Mutating a minibinder against UPF0235 protein DES72_00360

The target is UPF0235 protein DES72_00360 from Pseudomonadota.

Target sequence: MSSLCLRPGRVKQPLWDNVWYRWIERDLELKLRVIPRSGRTEYGPVRGARLVVRVSGAPVDGKANAGLLKFLATSFACSRGSVTLVSGERSREKLVRIASPVVIPPVLRRGLKHLGG

Starting binder sequence: EDILSGLSEEERRELERAQARQVRSLMREARRGDREALEILRTVARNPGDSRPERRMRRAARRFLREQ

Predicted complex (target, then binder):
């Protein structure tokens, strides 16, 4: 327990391994699982502590990554530069950071249960 | 369960204040012709969130877009 925490104070968030998001002050980090598909880019359910996002094209293509980051920026109502791919550039399992999101998509607040979760 | 539940009440209020400031900044940039700011405001105007801050931001964004 104490070896996992830097301080005796309370941990404000669940263990990172068990959740698909964490807050770093006003910045939001998301663990994603990208499912390539033809069609539209959209949110899916949370599975295995990752938020599923369906995208067109392969997740290792630079265009597909740019499309994903644009989708997230639009969805959270922030600039494209506010969304950073932290890791997983060539992987379906990606970590992204959204600087100070203006909108939290309603589907991610209360609707995830209806998406199959 | 709710993505916001990871924030304390104080942190949530600070986020809401930061969001309000960002919306006002987006309006200023959109008036200067920033097309990205305008697209972001359209997303804010379409946000169906039910909280008082969300409704306030949505209403402000819709008003701004009508005046453009």
């Amino acid at each position: 327990m104490s070896s996992l925490c830097l301080r005796p104070g309370r941990v404000k968030q669940p263990l990172w391994d068990n959740v698909w998001y964490r807050w770093i002050e006003r910045d939001l980090e998301l663990k994603l699982r990208v499912i390539p598909r033809s069609g539209r880019t959209e949110y899916g359910p949370v599975r295995g502590a990752r938020l599923v996002v369906r995208v067109s094209g392969a997740p290792v293509d630079g265009k597909a990554n740019a499309g994903l980051l644009k989708f997230l920026a639009t969805s959270f109502a922030c600039s494209r530069g506010s969304v950073t791919l932290v890791s997983g550039e060539r992987s379906r399992e990606k970590l992204v950071r959204i600087a100070s999101p203006v909108v939290i998509p309603p589907v991610l607040r209360r609707g995830l249960k209806h998406l199959g979760g | 369960e709710d993505i916001l539940s990871g924030l304390s009440e104080e942190e949530r209020r600070e986020l809401e204040r930061a969001q309000a400031r960002q919306v006002r900044s987006l309006m200023r940039e959109a008036r200067r012709g920033d097309r990205e700011a305008l697209e972001i405001l359209r997303t804010v105007a379409r946000n169906p969130g039910d909280s008082r801050p969300e409704r306030r931001m949505r209403r402000a964004a819709r008003r701004f877009l009508r005046e453009q």

All structures and binding outcomes here are predictions, and none has been checked by experiment.

What happens when binder Ile40 and Thr43, in helix 2, both become Tyr? Ile40 rests against target Ala77, while Thr43 grazes target Thr74, Ser75 and Ala77. Computed binding goes down sharply, and the candidate cannot be placed reliably on the target. Two aromatic rings may be too bulky here.

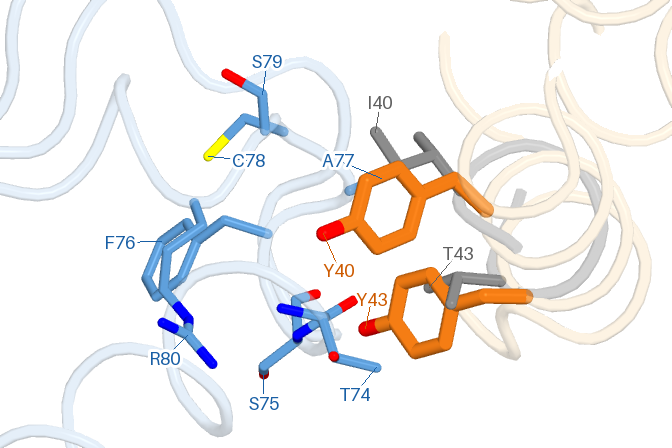
Ile40 to Tyr and Thr43 to Tyr are overlaid on the earlier pose near target Thr74, Ser75 and Ala77, with old side chains gray, new ones orange and target residues blue. Each close-up shows one of several predicted models, with close polar atoms joined by dashes; the text goes by what most predictions agree on, which may be fewer bonds.

How do Gln19 to Glu and Val44 to Ala fare? Gln19, in helix 1, hydrogen-bonds to the target backbone at Pro101 and Val102 and lies against Val102. Val44, in helix 2, brushes target Ala77, Val102 and Val103. The pair is expected to reduce affinity greatly, leaving no dependable model of the complex. Glu lacks the amide hydrogens of Gln, a plausible cause, though the smaller Ala may contribute.

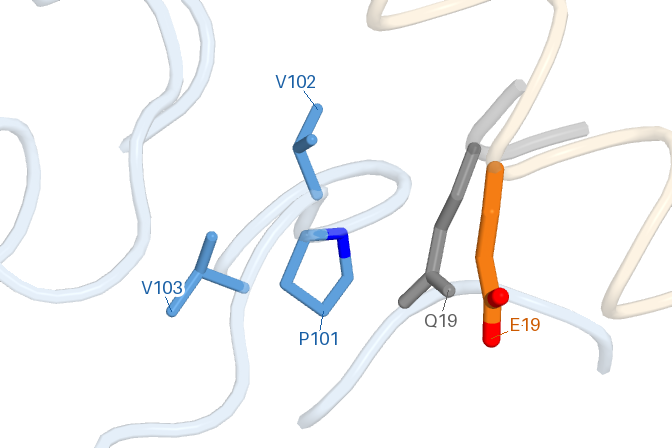
Gln19 to Glu is overlaid on the earlier pose beside target Pro101, Val102 and Val103.

What about Ile3 to Thr with Val44 to Ile? Val44 makes only light contact, but Ile3, in the binder's opening loop, nestles among target Trp20, Tyr21, Leu28 and Ile104 and forms a backbone hydrogen bond to target Trp23. Computed binding goes down. The new contacts are uncertain, but small, polar Thr probably suits that hydrophobic cluster poorly.

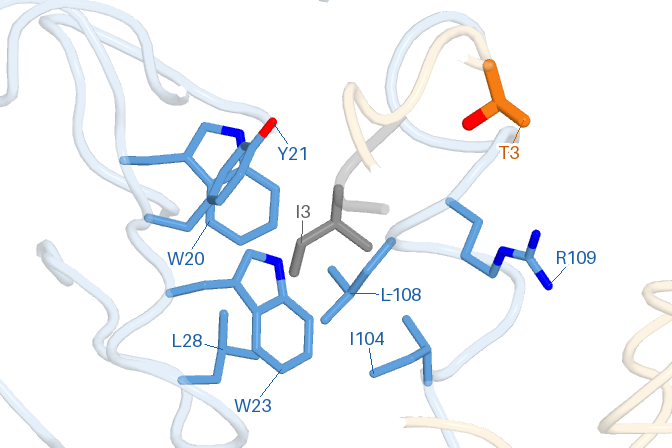
Ile3 to Thr is overlaid on the earlier pose among target Trp20, Tyr21, Leu28 and Ile104.

What does Asn47 to Asp do, in the binder loop that touches target Val103? It is expected to reduce affinity, and the binder's placement becomes uncertain. Asp is about the size of Asn, so the likely cost is a negative charge beside a nonpolar side chain.

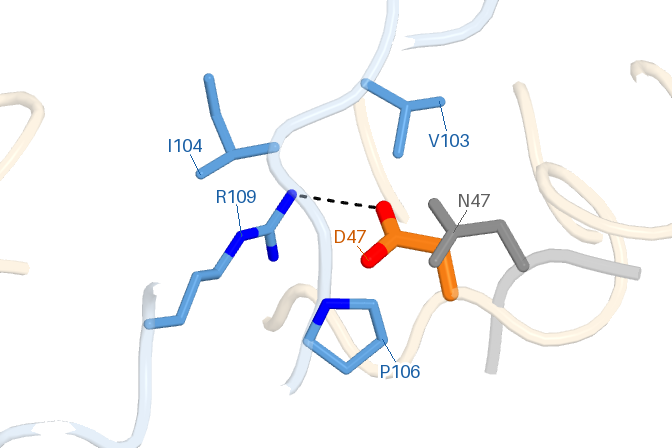
Asn47 to Asp is shown near target Val103 and Pro106.

And if Asn47 to Asp comes with Gln22 to Arg? Gln22, in helix 1, hydrogen-bonds to the backbone of target Ser100 and touches target Val102. Computed binding goes down, with no trustworthy arrangement of the two chains. Since Asp47 alone does likewise, this says little about Arg22.

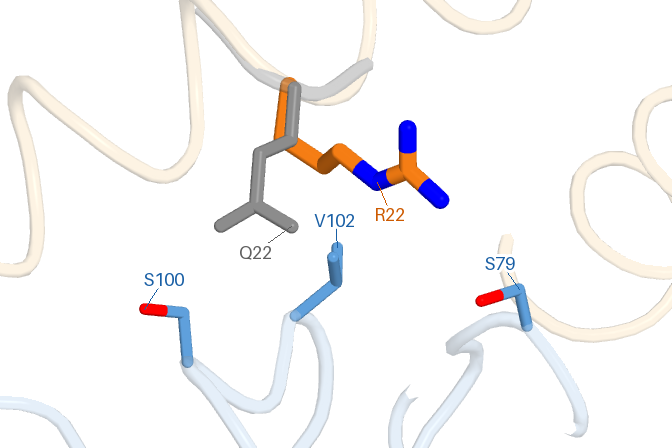
Gln22 to Arg is overlaid on the earlier pose near target Ser79, Ser100 and Val102.

What follows from Gln19 to Ala alone, opposite target Pro101 and Val102? The mutation is expected to reduce affinity, and no clear binding mode emerges. A methyl group cannot make the amide's hydrogen bonds, which suggests that they help hold helix 1 in place.

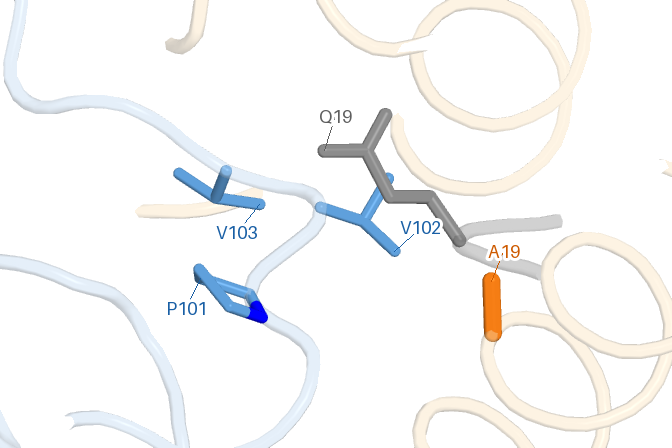
Gln19 to Ala is shown beside target Pro101, Val102 and Val103.

How does Gln19 to Glu do alongside Glu36 to Gln, at a helix 2 position just within reach of target Arg80? Computed binding goes down steeply, and the contacts cannot be read with confidence. Both Glu19 candidates fare worse than Ala19, hinting that a negative charge facing backbone carbonyls costs more than losing the bonds, though neither isolates Glu19.

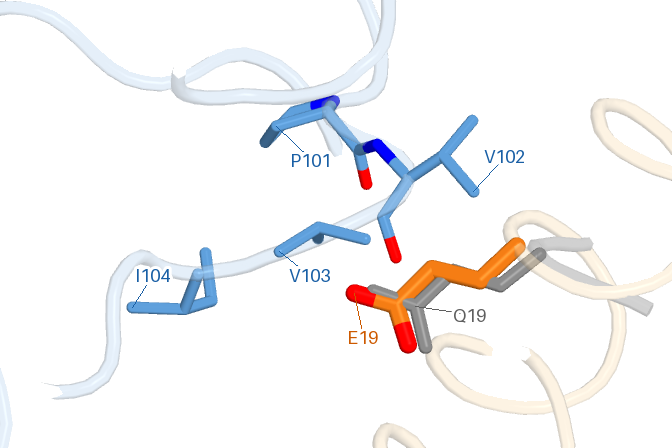
Gln19 to Glu is overlaid on the earlier pose beside target Pro101 through Ile104.

What comes of Leu15 to Tyr, where helix 1 leans on target Trp23 and Arg26? The swap is expected to reduce affinity. There is no reliable structure to explain why, but a rigid, longer ring may not fit where Leu does.

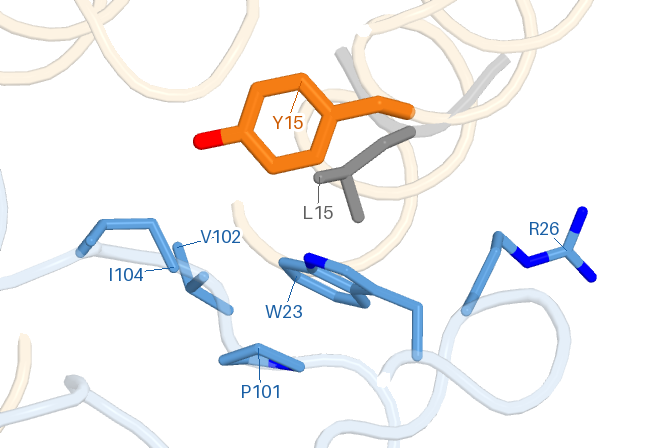
Leu15 to Tyr is overlaid on the earlier pose near target Trp23 and Arg26.

What is the effect of Leu4 to Gly with Ala18 to Ile? Leu4, in the opening loop, sits against target Trp23 and Ile104, and Ala18, in helix 1, skims target Arg26. Computed binding goes down and the docking is doubtful. Gly removes a hydrophobic side chain and may loosen the loop, although Ile18 could share the blame.

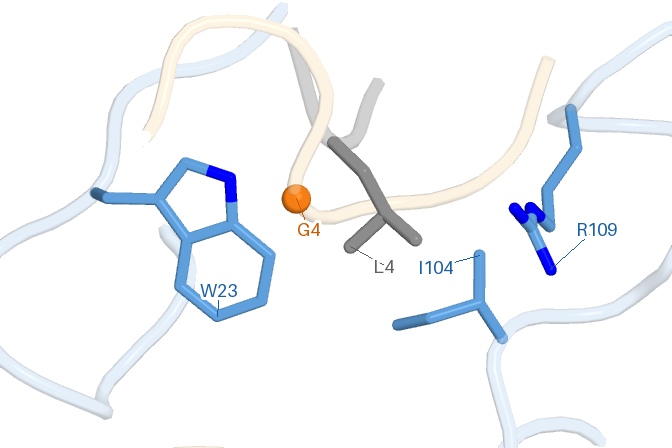
Leu4 to Gly is overlaid on the earlier pose near target Trp23 and Ile104.

What about Ala18 to Val with Thr43 to Val? Ala18 hardly reaches target Arg26, and Thr43 has only glancing contact with target Thr74, Ser75 and Ala77. Computed binding goes up, making this the best design so far, and both mutations carry forward. Val18 now settles against Arg26 and Val43 against Ala77. Compact nonpolar groups seem to firm up these loose contacts, though their separate shares are unknown.

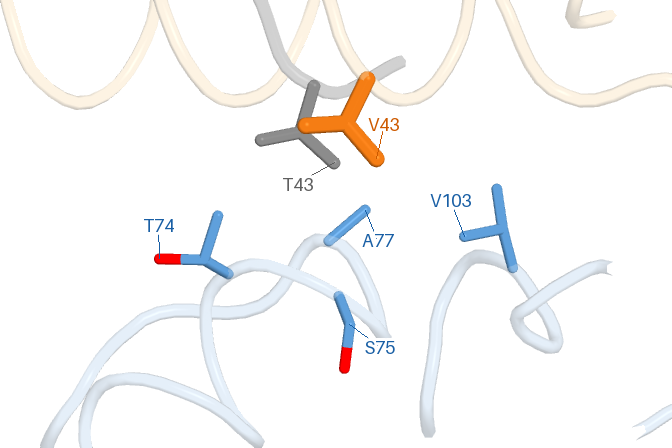
Thr43 to Val is shown near target Thr74, Ser75 and Ala77.

How does Asn47 to Asp behave in this new background, where Asn47 still touches target Val103? It is expected to reduce affinity greatly, and the complex is again poorly defined. The two valines apparently do not offset a charge here.

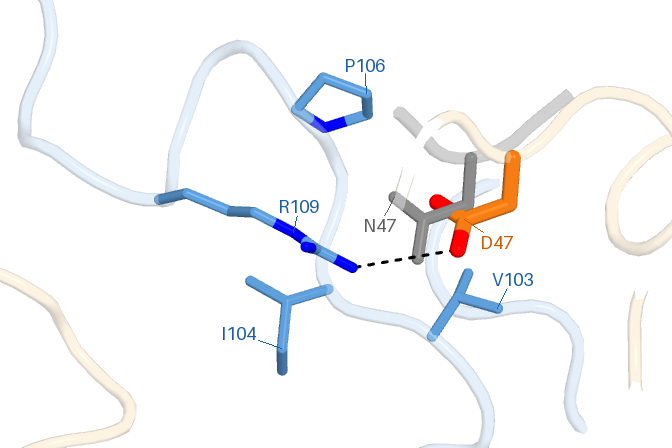
Asn47 to Asp is shown with target Val103, Ile104, Pro106 and Arg109.

What do Glu1 to Asp and Pro53 to Ala bring? Glu1, at the binder's tip, grazes target Arg109 and Arg110, while Pro53, in helix 3, has no lasting target contact. Computed binding goes up by a large margin, and both mutations join the best design so far. Neither new residue holds a steady contact in this candidate, so the contacts do not explain the gain. Replacing Pro might stabilize helix 3, but that is conjecture.

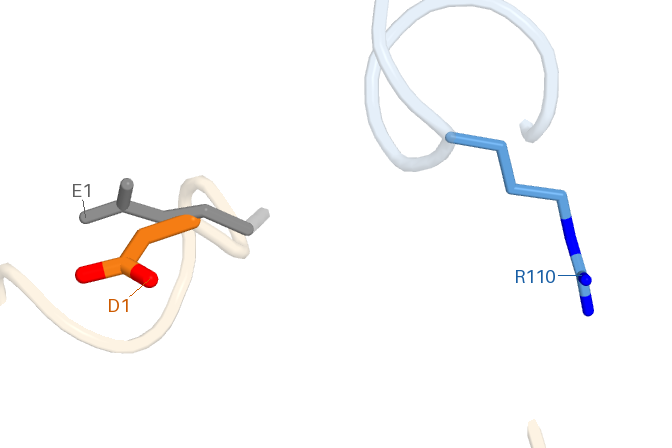
Glu1 to Asp is shown near target Arg110.

What happens with Glu11 to Asp and Val44 to Ile? Glu11, in helix 1, brushes target Glu25 and Arg26, as Val44 does target Ala77, Val102 and Val103. The pair is expected to reduce affinity. Asp11 now lies against Glu25, and Ile44 against Ala77 and Val102. Closer contact need not help: the two acids may repel, and Ile44, present in two losing candidates, may crowd its site.

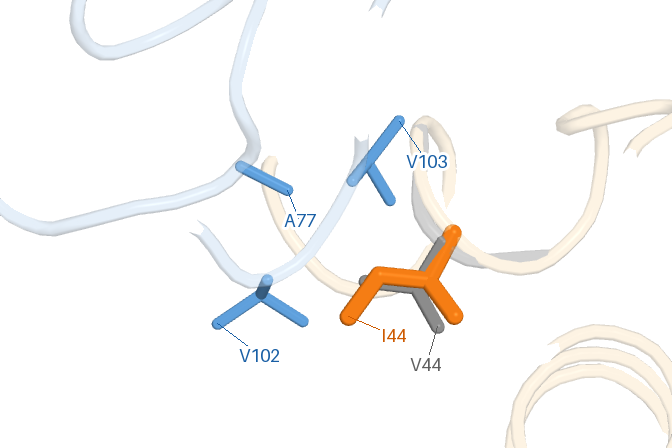
Val44 to Ile is shown near target Ala77, Val102 and Val103.

How about Glu36 to Asn with Pro48 to Val? Glu36 lightly touches target Lys70 and Arg80, and Pro48, in the loop after helix 2, rests on target Pro106. Computed binding goes down heavily, without a credible bound structure. Losing the loop's rigid proline, or an acid near two basic residues, could be responsible.

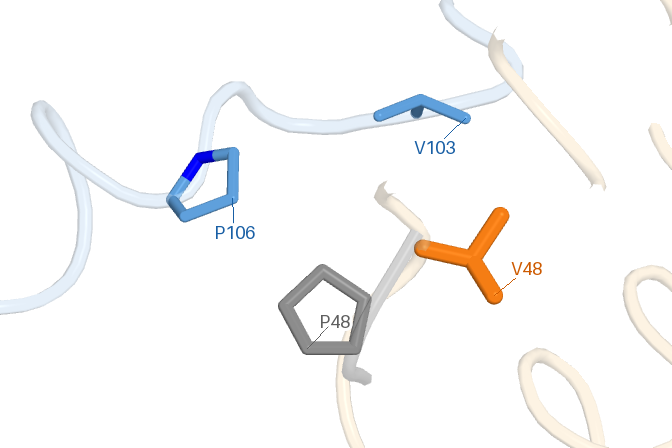
Pro48 to Val is overlaid on the earlier pose near target Val103 and Pro106.

Where do Glu14 to Asp and Glu54 to Ile lead? Glu14, in helix 1, lies against target Arg26, and Glu54, in helix 3, forms a salt bridge with target Arg109. They are expected to reduce affinity greatly, and the new contacts are unresolved. Ile cannot keep the salt bridge, a likely cost, and the shorter Asp may fall short of Arg26.

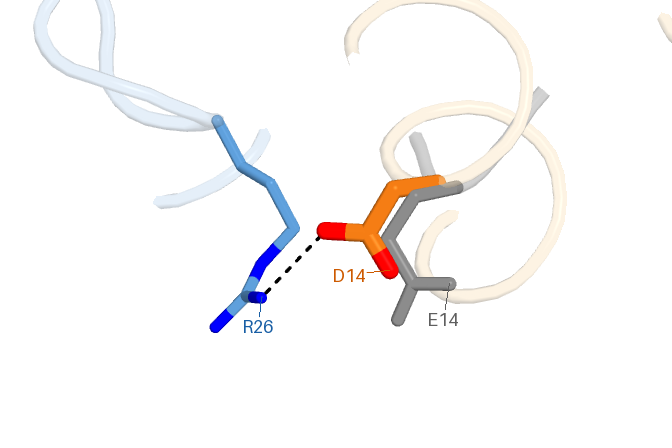
Glu14 to Asp is shown beside target Arg26.

What results from Gln22 to Lys with Asn47 to Met? In the best design so far, Gln22 simply rests on target Val102, and Asn47 on target Val103. Computed binding goes down. Both contacts persist, and Lys22 adds hydrogen bonds to target Ser82 and the target backbone at Ala99 and Ser100, so the contacts alone do not account for the loss.

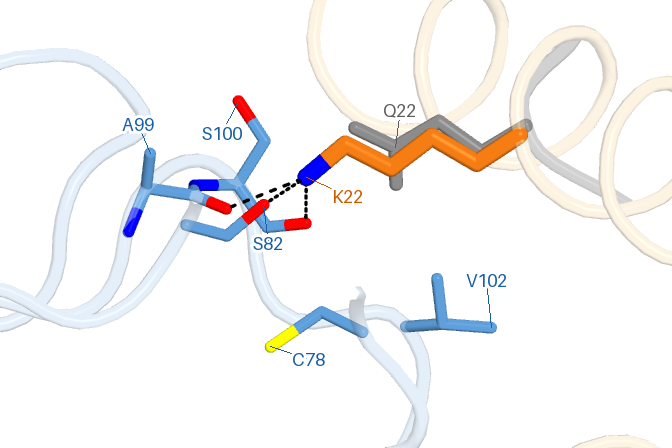
Gln22 to Lys is shown near target Ser82, Ala99, Ser100 and Val102.

And Gln22 to Lys by itself, beside target Val102? It is expected to enhance affinity, and it is kept. Lys22 stays against Val102 and hydrogen-bonds to the target backbone at Ala99 and Ser100, probably because its long side chain brings an amino group to their carbonyls. The comparison points to Met47 as the previous candidate's liability.

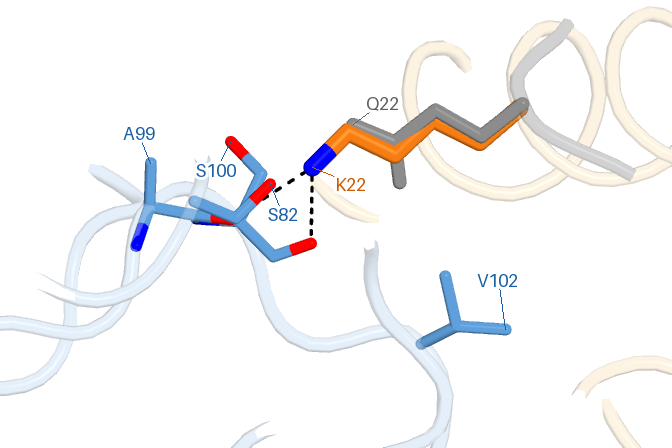
Gln22 to Lys is shown near target Ser82, Ala99, Ser100 and Val102.

That candidate is the best overall, carrying Glu1 to Asp, Ala18 to Val, Gln22 to Lys, Thr43 to Val and Pro53 to Ala. Its computed binding is far above that of the start, and its interface is predicted with confidence.

Final binder sequence: DDILSGLSEEERRELERVQARKVRSLMREARRGDREALEILRVVARNPGDSRAERRMRRAARRFLREQ

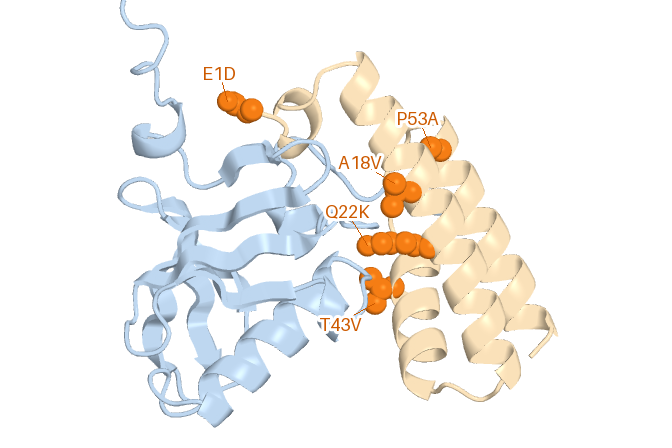
The final complex is shown with the target pale blue, the binder pale orange and the side chains that differ from the start as orange spheres.

So what does this target want from a binder? The predictions favor aliphatic side chains on the target patch around Trp23 and Ile104, supplied by binder Ile3, Leu4, Leu7 and Leu15. Along the target backbone from Ala99 to Val102, they favor hydrogen-bond donors, namely binder Gln19 and Lys22. Modest nonpolar residues suit the nearby surfaces, with binder Val18 on target Arg26 and binder Ile40 and Val43 on target Ala77, while binder Asn47 and Pro48 cover target Val103 and Pro106.

Binder acids complete the modelled interface: Asp1 pairs with target Arg110, Asp2 and Glu54 with target Arg109, and Glu36 and Glu39 with target Lys70. Asp1 and Ala53 are best kept together, since their large predicted gain comes as a pair.

The binder residues that the predictions most clearly disfavor are Asp or Met at 47, Ala at 19 and Tyr at 15. With less certainty, because these come in paired mutations, they also argue against Glu at 19, aromatic rings at 40 and 43, smaller residues at 3 and 4, and replacing Val44, Pro48 or Glu54.